The target was a cyanobacterial protein of a transcriptional family, possibly a single domain of it.

Target sequence: MQLSQLAESELYNAKSALKTKNSDPIYEARKILSDRSENPPSILELAQQVGVRDRTLRNGFRKLFGTTVIGYLNQQRIQQAETILRTGKLSVAEVANLVGYSHLGHFAAAFKRQVGITPRECLAGKLGSGVRCGGRGGI

Starting minibinder sequence: QEEAIEEFYRFMKNGGSLSSFRNINFPDRAEAYDFMRELIKEAGGDEELLKEVDRLEEEWEPMILIKALLYRAFRKLKRKLQ

Backbone model:
């Protein structure tokens, strides 16, 4: 009941507080990539947005999340592709393109590597064994 | 914001590639959600899609999920614009 009366900004702030690890610039960069994986800023632009040098961003991603900036981006693209495929509303080719792949074979290989099943199997409702994306460093 | 909406309508009329659609930047999420609702209404008012917009907004889903829903609504509207 009380939450229905909160201003939009206050609700947004409450969600941000629940993600306390997002106060660090490297965590903020991860959030930006997660939110914009289909059309991400360049690594230089990302570093500028969160107020760090390019080297600091790259080193921070490895230290905190165990992967490169690009590796995280690709993990997010596949995770989001799986979500879209499971709606059953778009074809494999449409999903691959929407999440940023120009070559369907490359998408299918990356998808199977991460999710454990092919995109066609996922579209058909088969369950995968995917690895959680977003890194382990901040948990 | 207004630029993203104009770019989307240009995509609809000219039949651009999915990559050009993917690259449209919607910096204002609230305007993107409102635009989706208007597009769905123009395409026939599919209540299931309208409920999905509300869910995406409430859950703060990644932008690509928003764009995927826009693309679904676009396909319905494109048939009406032809």
């Amino acid at each position: 009941m009380q939450l229905s009366q909160l201003a939009e900004s206050e609700l947004y702030n409450a969600k941000s507080a629940l993600k306390t690890k997002n106060s660090d610039p490297i965590y903020e960069a991860r959030k930006i990539l997660s939110d914009r994986s289909e059309n991400p800023p360049s690594i230089l632009e990302l570093a500028q947005q969160v107020g760090v040098r390019d080297r600091t961003l790259r080193n921070g991603f490895r230290k905190l999340f165990g992967t490169t900036v690009i590796g995280y981006l690709n993990q997010q693209r596949i995770q989001q592709a799986e979500t879209i495929l499971r709606t059953g509303k778009l074809s494999v080719a449409e999903v691959a393109n929407l999440v940023g792949y120009s070559h369907l074979g490359h998408f299918a290989a990356a998808f199977k590597r991460q999710v454990g099943i092919t995109p066609r199997e996922c579209l058909a409702g088969k369950l995968g064994s995917g690895v959680r994306c977003g890194g382990r460093g901040g948990i | 914001q207004e630029e993203a909406i104009e770019e989307f309508y240009r995509f609809m009329k000219n039949g651009g590639s999915l990559s050009s659609f993917r690259n449209i930047n919607f910096p204002d999420r609230a305007e993107a959600y409102d635009f989706m609702r208007e597009l769905i209404k123009e395409a026939g008012g599919d209540e299931e899609l309208l409920k999905e917009v509300d869910r995406l907004e409430e859950e703060w889903e990644p932008m690509i999920l928003i764009k995927a829903l826009l693309y679904r609504a676009f396909r319905k509207l494109k048939r009406k614009l032809q």

All structures and outcomes described here came from computation, and none was measured in an experiment.

## Variant 1

S19N+R22L+N25E scored below the starting design, which served as the template. The edits lengthened a polar side chain and removed a positive charge in the binder's second helix, and put an acid in the following loop. Neither design had a reliable pose on the target, so no contacts could explain the difference.

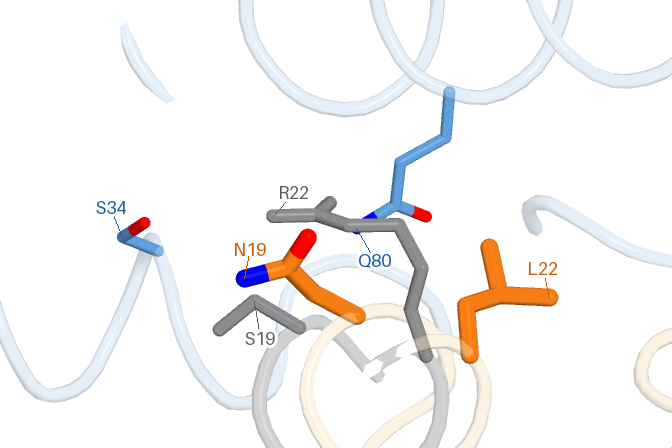
R22L and S19N near target S34 and Q80, with the old binder laid onto the new pose, old side chains in gray, new ones in orange and target residues in blue. The close-ups each come from a single predicted structure, whose polar contacts are dashed; some don't hold up in repeat predictions, and the text doesn't count them.

## Variant 2

L18E+F21E+E61D+R75Q came out behind in the prediction. Two hydrophobic residues of the binder's second helix became acids, a loop acid was shortened, and the fifth helix lost a positive charge. The binding arrangement remained uncertain.

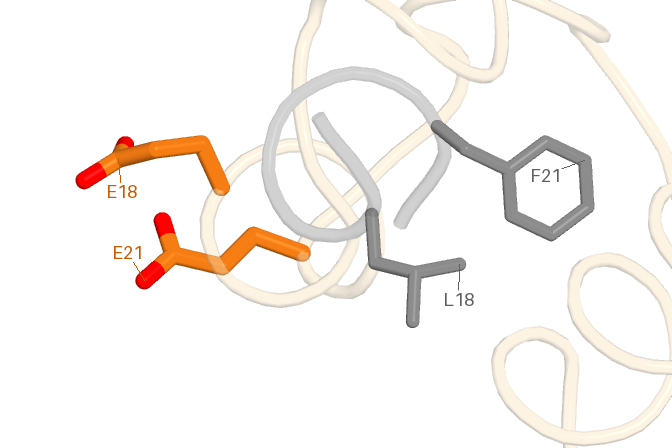
L18E and F21E, with the old binder laid onto the new pose and no target residue close enough to draw.

## Variant 3

R22H+W60E+R72E+R75Y was a poorer predicted binder than the template. It removed three arginines from the binder's second and fifth helices and traded a loop tryptophan for glutamate. This shift toward negative charge produced no dependable pose.

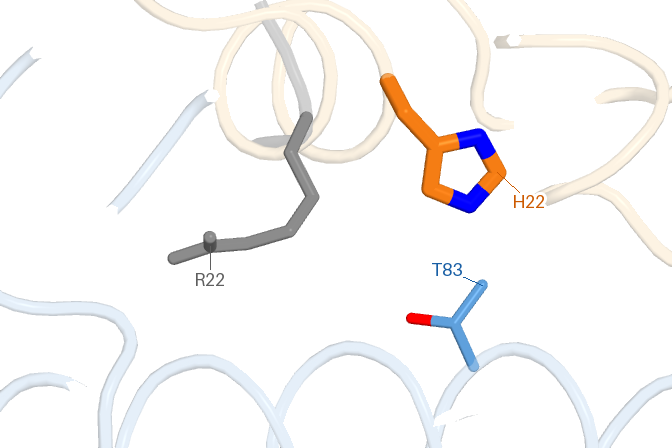
R22H near target T83, with the old binder laid onto the new pose.

## Variant 4

M63R was less likely to bind, by the model. A flexible hydrophobic side chain at the start of the binder's fifth helix became a charged one. The loss belonged to this edit alone, but without a trustworthy complex its cause was unclear.

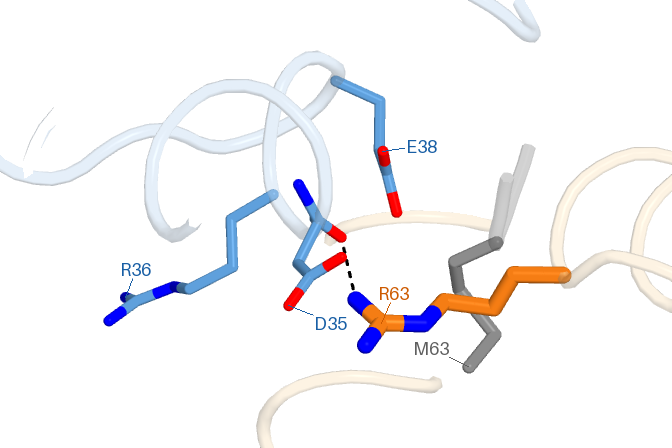
M63R with target D35, R36 and E38.

## Variant 5

R22Y+F26N+P27D+L65A scored below the template. The binder gained an aromatic ring in its second helix, a more polar loop after it, and a much smaller side chain in its fifth helix. Its placement on the target stayed unresolved.

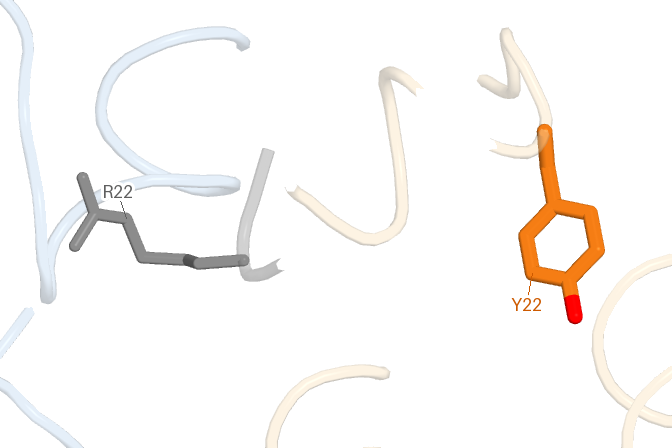
R22Y, with the old binder laid onto the new pose and no target residue within drawing range.

## Variant 6

With S19H+N25S+L65V, the binder came out behind in the prediction. Position 19 grew, loop position 25 shrank, and position 65 took a smaller, beta-branched hydrophobic residue. No reliable contacts were available to separate their effects.

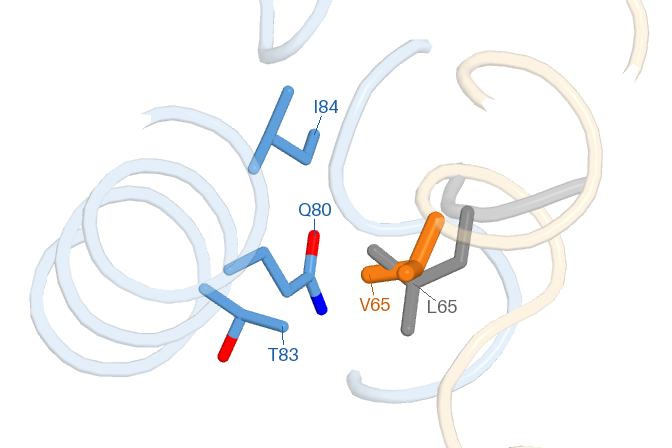
L65V with target Q80, T83 and I84.

## Variant 7

P27R made a poorer predicted binder. Replacing proline frees the backbone, and arginine added a positive charge to the loop after the binder's second helix. The uncertain pose left open whether either change mattered.

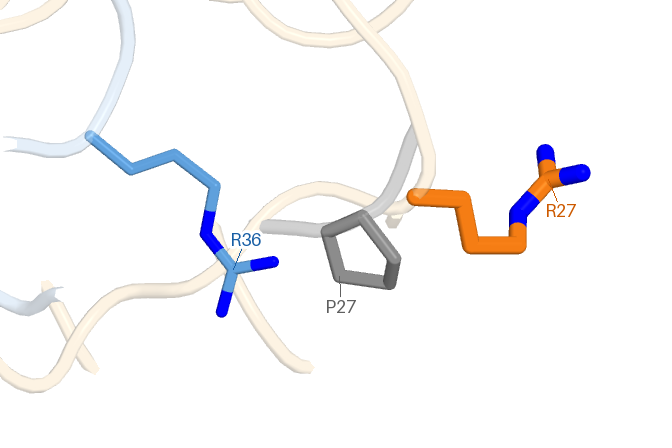
P27R with target R36.

## Variant 8

R22I+N23P+E61I was less likely to bind, by the model. Isoleucines replaced charged residues in the binder's second helix and in the loop before its fifth. Proline, which cannot donate a backbone hydrogen bond, may have strained the second helix, but no convincing complex emerged to support an explanation.

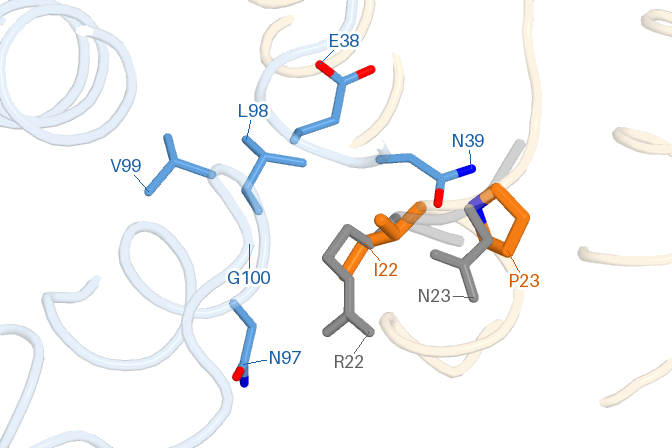
R22I and N23P with target E38, N39, N97, L98, V99 and G100.

## Variant 9

N23H+Y71E+R75W fell behind the template in the prediction. Histidine entered the binder's second helix, while the fifth exchanged a ring for an acid and a positive charge for a ring. The model again could not place the binder securely.

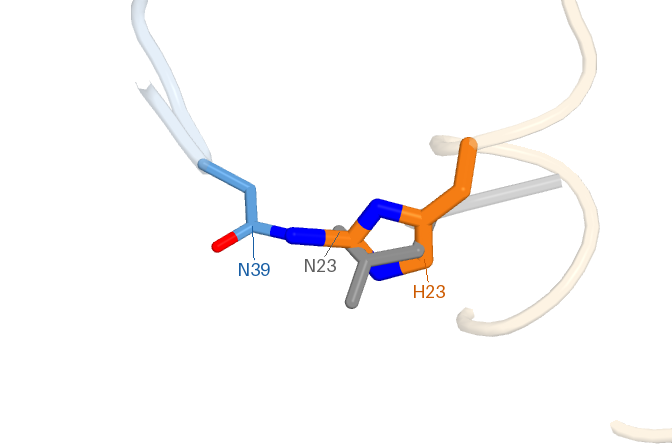
N23H near target N39, with the old binder laid onto the new pose.

## Variant 10

L18F+P62H+Y71L scored below the template. Binder position 18 became aromatic, position 71 lost its ring and hydroxyl, and the loop before the fifth helix lost its proline. With the pose still in doubt, the result had no structural explanation.

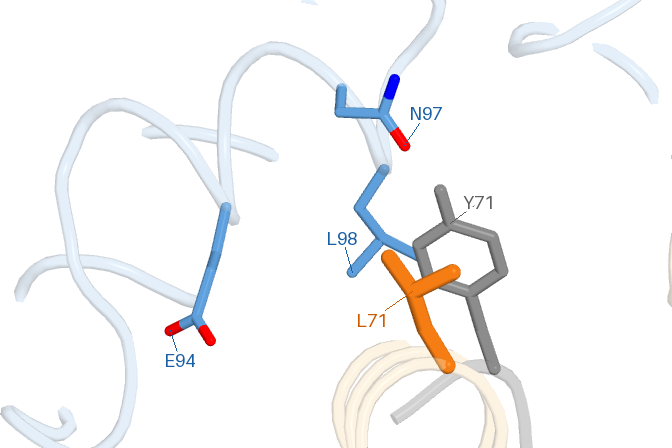
Y71L near target E94, N97 and L98, with the old binder laid onto the new pose.

## Variant 11

L65F was far more likely to bind, by the model, and became the new template. With leucine at this position in the fifth helix, the binder had lacked a reliable pose. With phenylalanine it had one, and the ring lay against target Q80, T83 and I84.

These helical target residues offer a surface made of an isoleucine, a threonine methyl group and the carbon stem of a glutamine. A broad, flat ring probably covered it better than leucine could. That reading also fitted the earlier variants with alanine and valine here, although both carried other edits. Because L65F was made alone, the gain could be assigned to it.

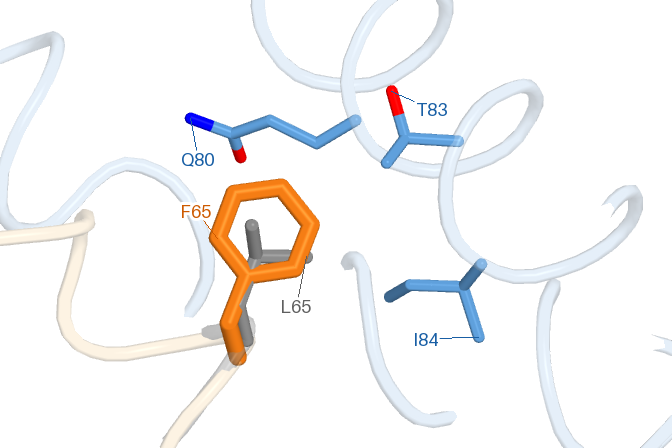
L65F with target Q80, T83 and I84.

## Variant 12

F21W+R22P+Y71H+R72G came out far behind in the prediction, and the binder lost its defined pose. In the template's second helix, F21 had rested on target L98. Binder R22 had hydrogen-bonded to the backbone of target E38 and to both the backbone and side chain of N97, while lying against E38, L98 and G100. Proline could not supply those bonds.

In the fifth helix, binder Y71 had covered target L90 and E94 and hydrogen-bonded to E94, a reach that the shorter histidine might not match. Binder R72 had leaned on target K89 and L90, despite sharing the lysine's charge. Proline and glycine also tend to destabilize helices, so there were several plausible causes and none was isolated.

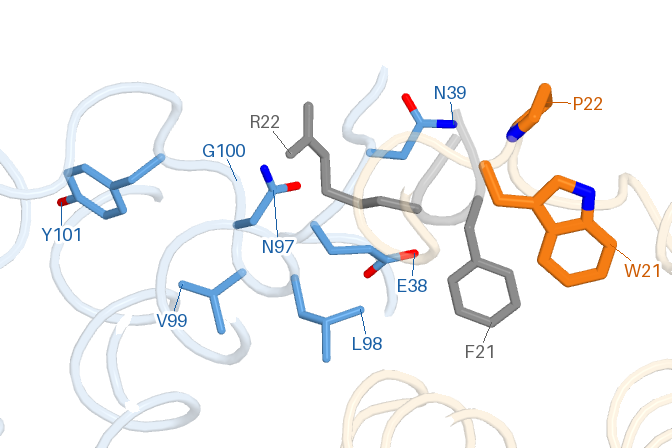
R22P and F21W with target E38, N39, N97, L98, V99, G100 and Y101, with the variant laid onto the earlier design's pose.

## Variant 13

L49F+I64V+A73V+R75K was a better predicted binder, and all four edits were carried forward. In the fifth helix, binder I64 had contacted target E38, Q80, L98 and V99. The smaller valine kept these neighbors and also met I84, perhaps because the helix settled slightly differently.

Binder K75 preserved the salt bridge to target E94 but lost the arginine's hydrogen bond to the K89 backbone, so that bond appeared dispensable. Binder positions 49, in the fourth helix, and 73, in the fifth, had no consistent target contact before or after. Their larger side chains may have affected the binder's own packing, and no single edit could take the credit.

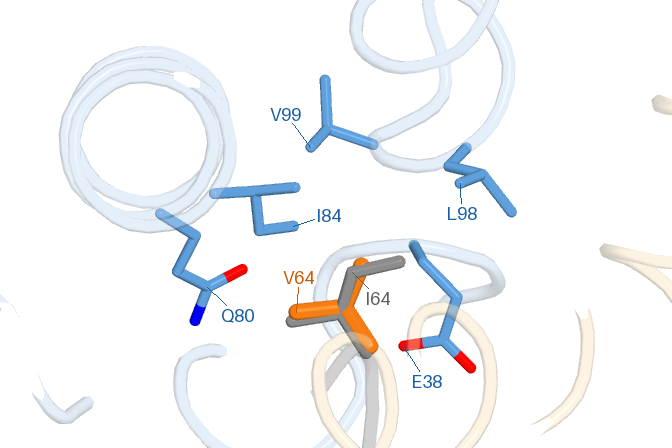
I64V with target E38, Q80, I84, L98 and V99.

## Variant 14

S19Y+P62K+F65N scored far below the template and could no longer be placed reliably. Binder F65 had been seated against target Q80, T83, I84 and I139, and a small, polar asparagine would suit that surface poorly. Its removal was a likely cause, given the effect of L65F. However, the variant also replaced binder P62, which had touched target Q80, and binder S19, whose backbone had hydrogen-bonded to target N97.

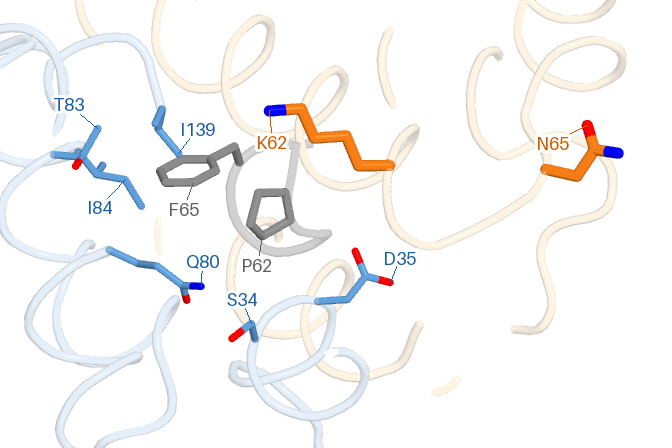
F65N and P62K with target S34, D35, Q80, T83, I84 and I139, with the variant laid onto the earlier design's pose.

## Variant 15

F26Y+P27A+K67R was much less likely to bind, by the model, and its pose became uncertain. Binder loop residues F26 and P27 had only grazed target R36. Binder K67, in the fifth helix, had lain along target E38 and formed a salt bridge with it.

Arginine kept the charge, so the contacts did not readily explain so large a loss. Its bulkier tip may have fitted poorly, or the loop may have changed shape without its proline.

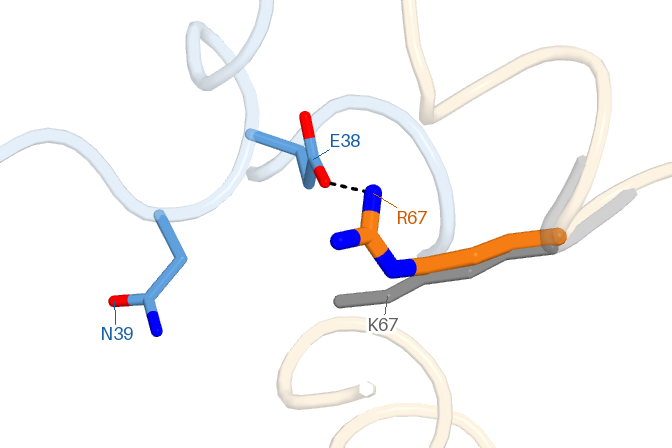
K67R with target E38 and N39.

## Variant 16

S19T came out far behind in the prediction. The serine in the binder's second helix had used its backbone to hydrogen-bond to target N97, whereas threonine bonded to N97 through its side chain. That switch alone did not account for the size of the drop. The added methyl group may have disturbed the local fit. Asparagine, histidine and tyrosine, also larger than serine, had each appeared here in losing variants, though always with other edits.

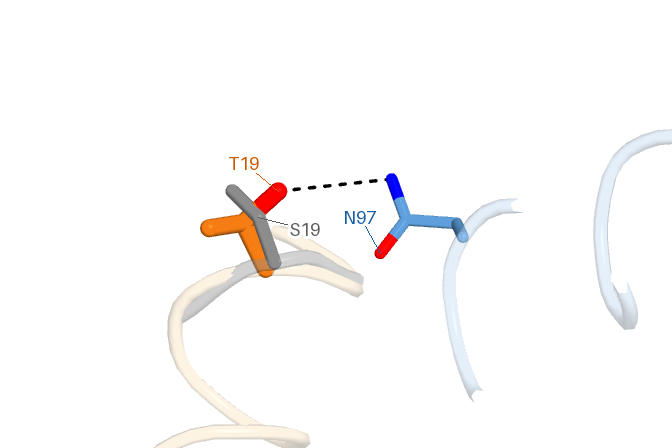
S19T with target N97.

## Variant 17

E61D+P62I+M63F was a far poorer predicted binder, with no dependable pose. These edits spanned the entry to the binder's fifth helix, where E61 had brushed target D35 and P62 had rested on target Q80. Binder M63 had made a backbone-to-backbone hydrogen bond with target D35 and lain against R36 and E38.

Such a bond requires the two chains to approach closely. Losing the proline or replacing flexible methionine with a rigid ring could have upset that geometry, but the edits were not tested separately.

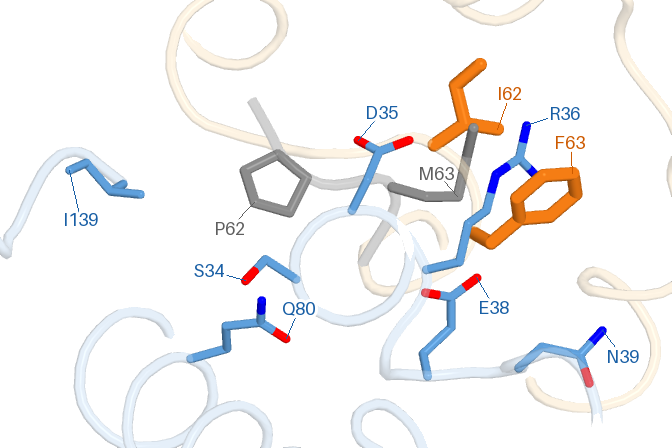
M63F and P62I with target S34, D35, R36, E38, N39, Q80 and I139, with the variant laid onto the earlier design's pose.

## Variant 18

R29K+Y33F+L77Y scored above the template, and the three edits were kept. In the binder's third helix, K29 maintained the salt bridge that arginine had made with target D35. Binder position 33, in the same helix, and position 77, in the fifth, had no lasting target contact in either design. The contacts therefore did not explain the gain, which may have come indirectly through the binder's fold.

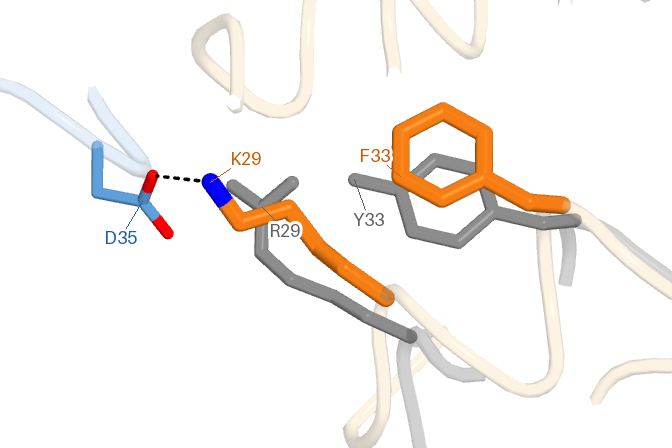
R29K and Y33F with target D35.

## The final design and the target's preferences

Variant 18 was the best design overall, with a confidently modelled interface and a large predicted advantage over the start. It carried R29K+Y33F+L49F+I64V+L65F+A73V+R75K+L77Y.

Final sequence: QEEAIEEFYRFMKNGGSLSSFRNINFPDKAEAFDFMRELIKEAGGDEEFLKEVDRLEEEWEPMVFIKALLYRVFKKYKRKLQ

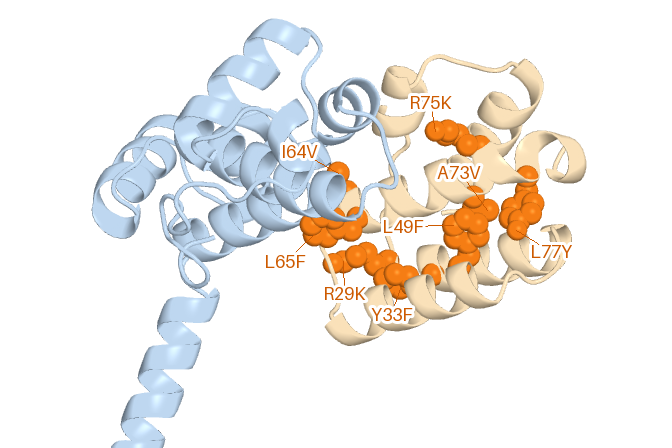
The whole final complex, with the target in pale blue, the binder in pale orange and the side chains that differ from the start as orange spheres.

The predictions favored a hydrophobic center built on the binder's fifth and second helices. The clearest preference was for phenylalanine at binder position 65, against target Q80, T83 and I84. The small binder residues V64 and A68 also met target I84, while binder L18 and F21 covered target L98. Binder Y71 combined a ring against target L90 with a hydrogen bond to E94.

Around this center, the favored designs paired positive charges with the target's acids: binder K29 with D35, K67 with E38 and K75 with E94. Either lysine or arginine formed the bridge at positions 29 and 75. Binder R22 supplied a long hydrogen-bond donor that reached the backbone of target E38 and N97. The binder's own backbone bonded at S19 to target N97, at N23 to N39, at F26 and P27 to R36, and at M63 to D35.

The predictions argued against enlarging binder S19, even to threonine, and against arginine at positions 27 and 63, although those two edits were tested only before a reliable pose existed. Combined edits gave weaker grounds for avoiding small or polar residues at position 65, helix breakers at the interface, and the replacement of binder R22, P62, K67 or Y71.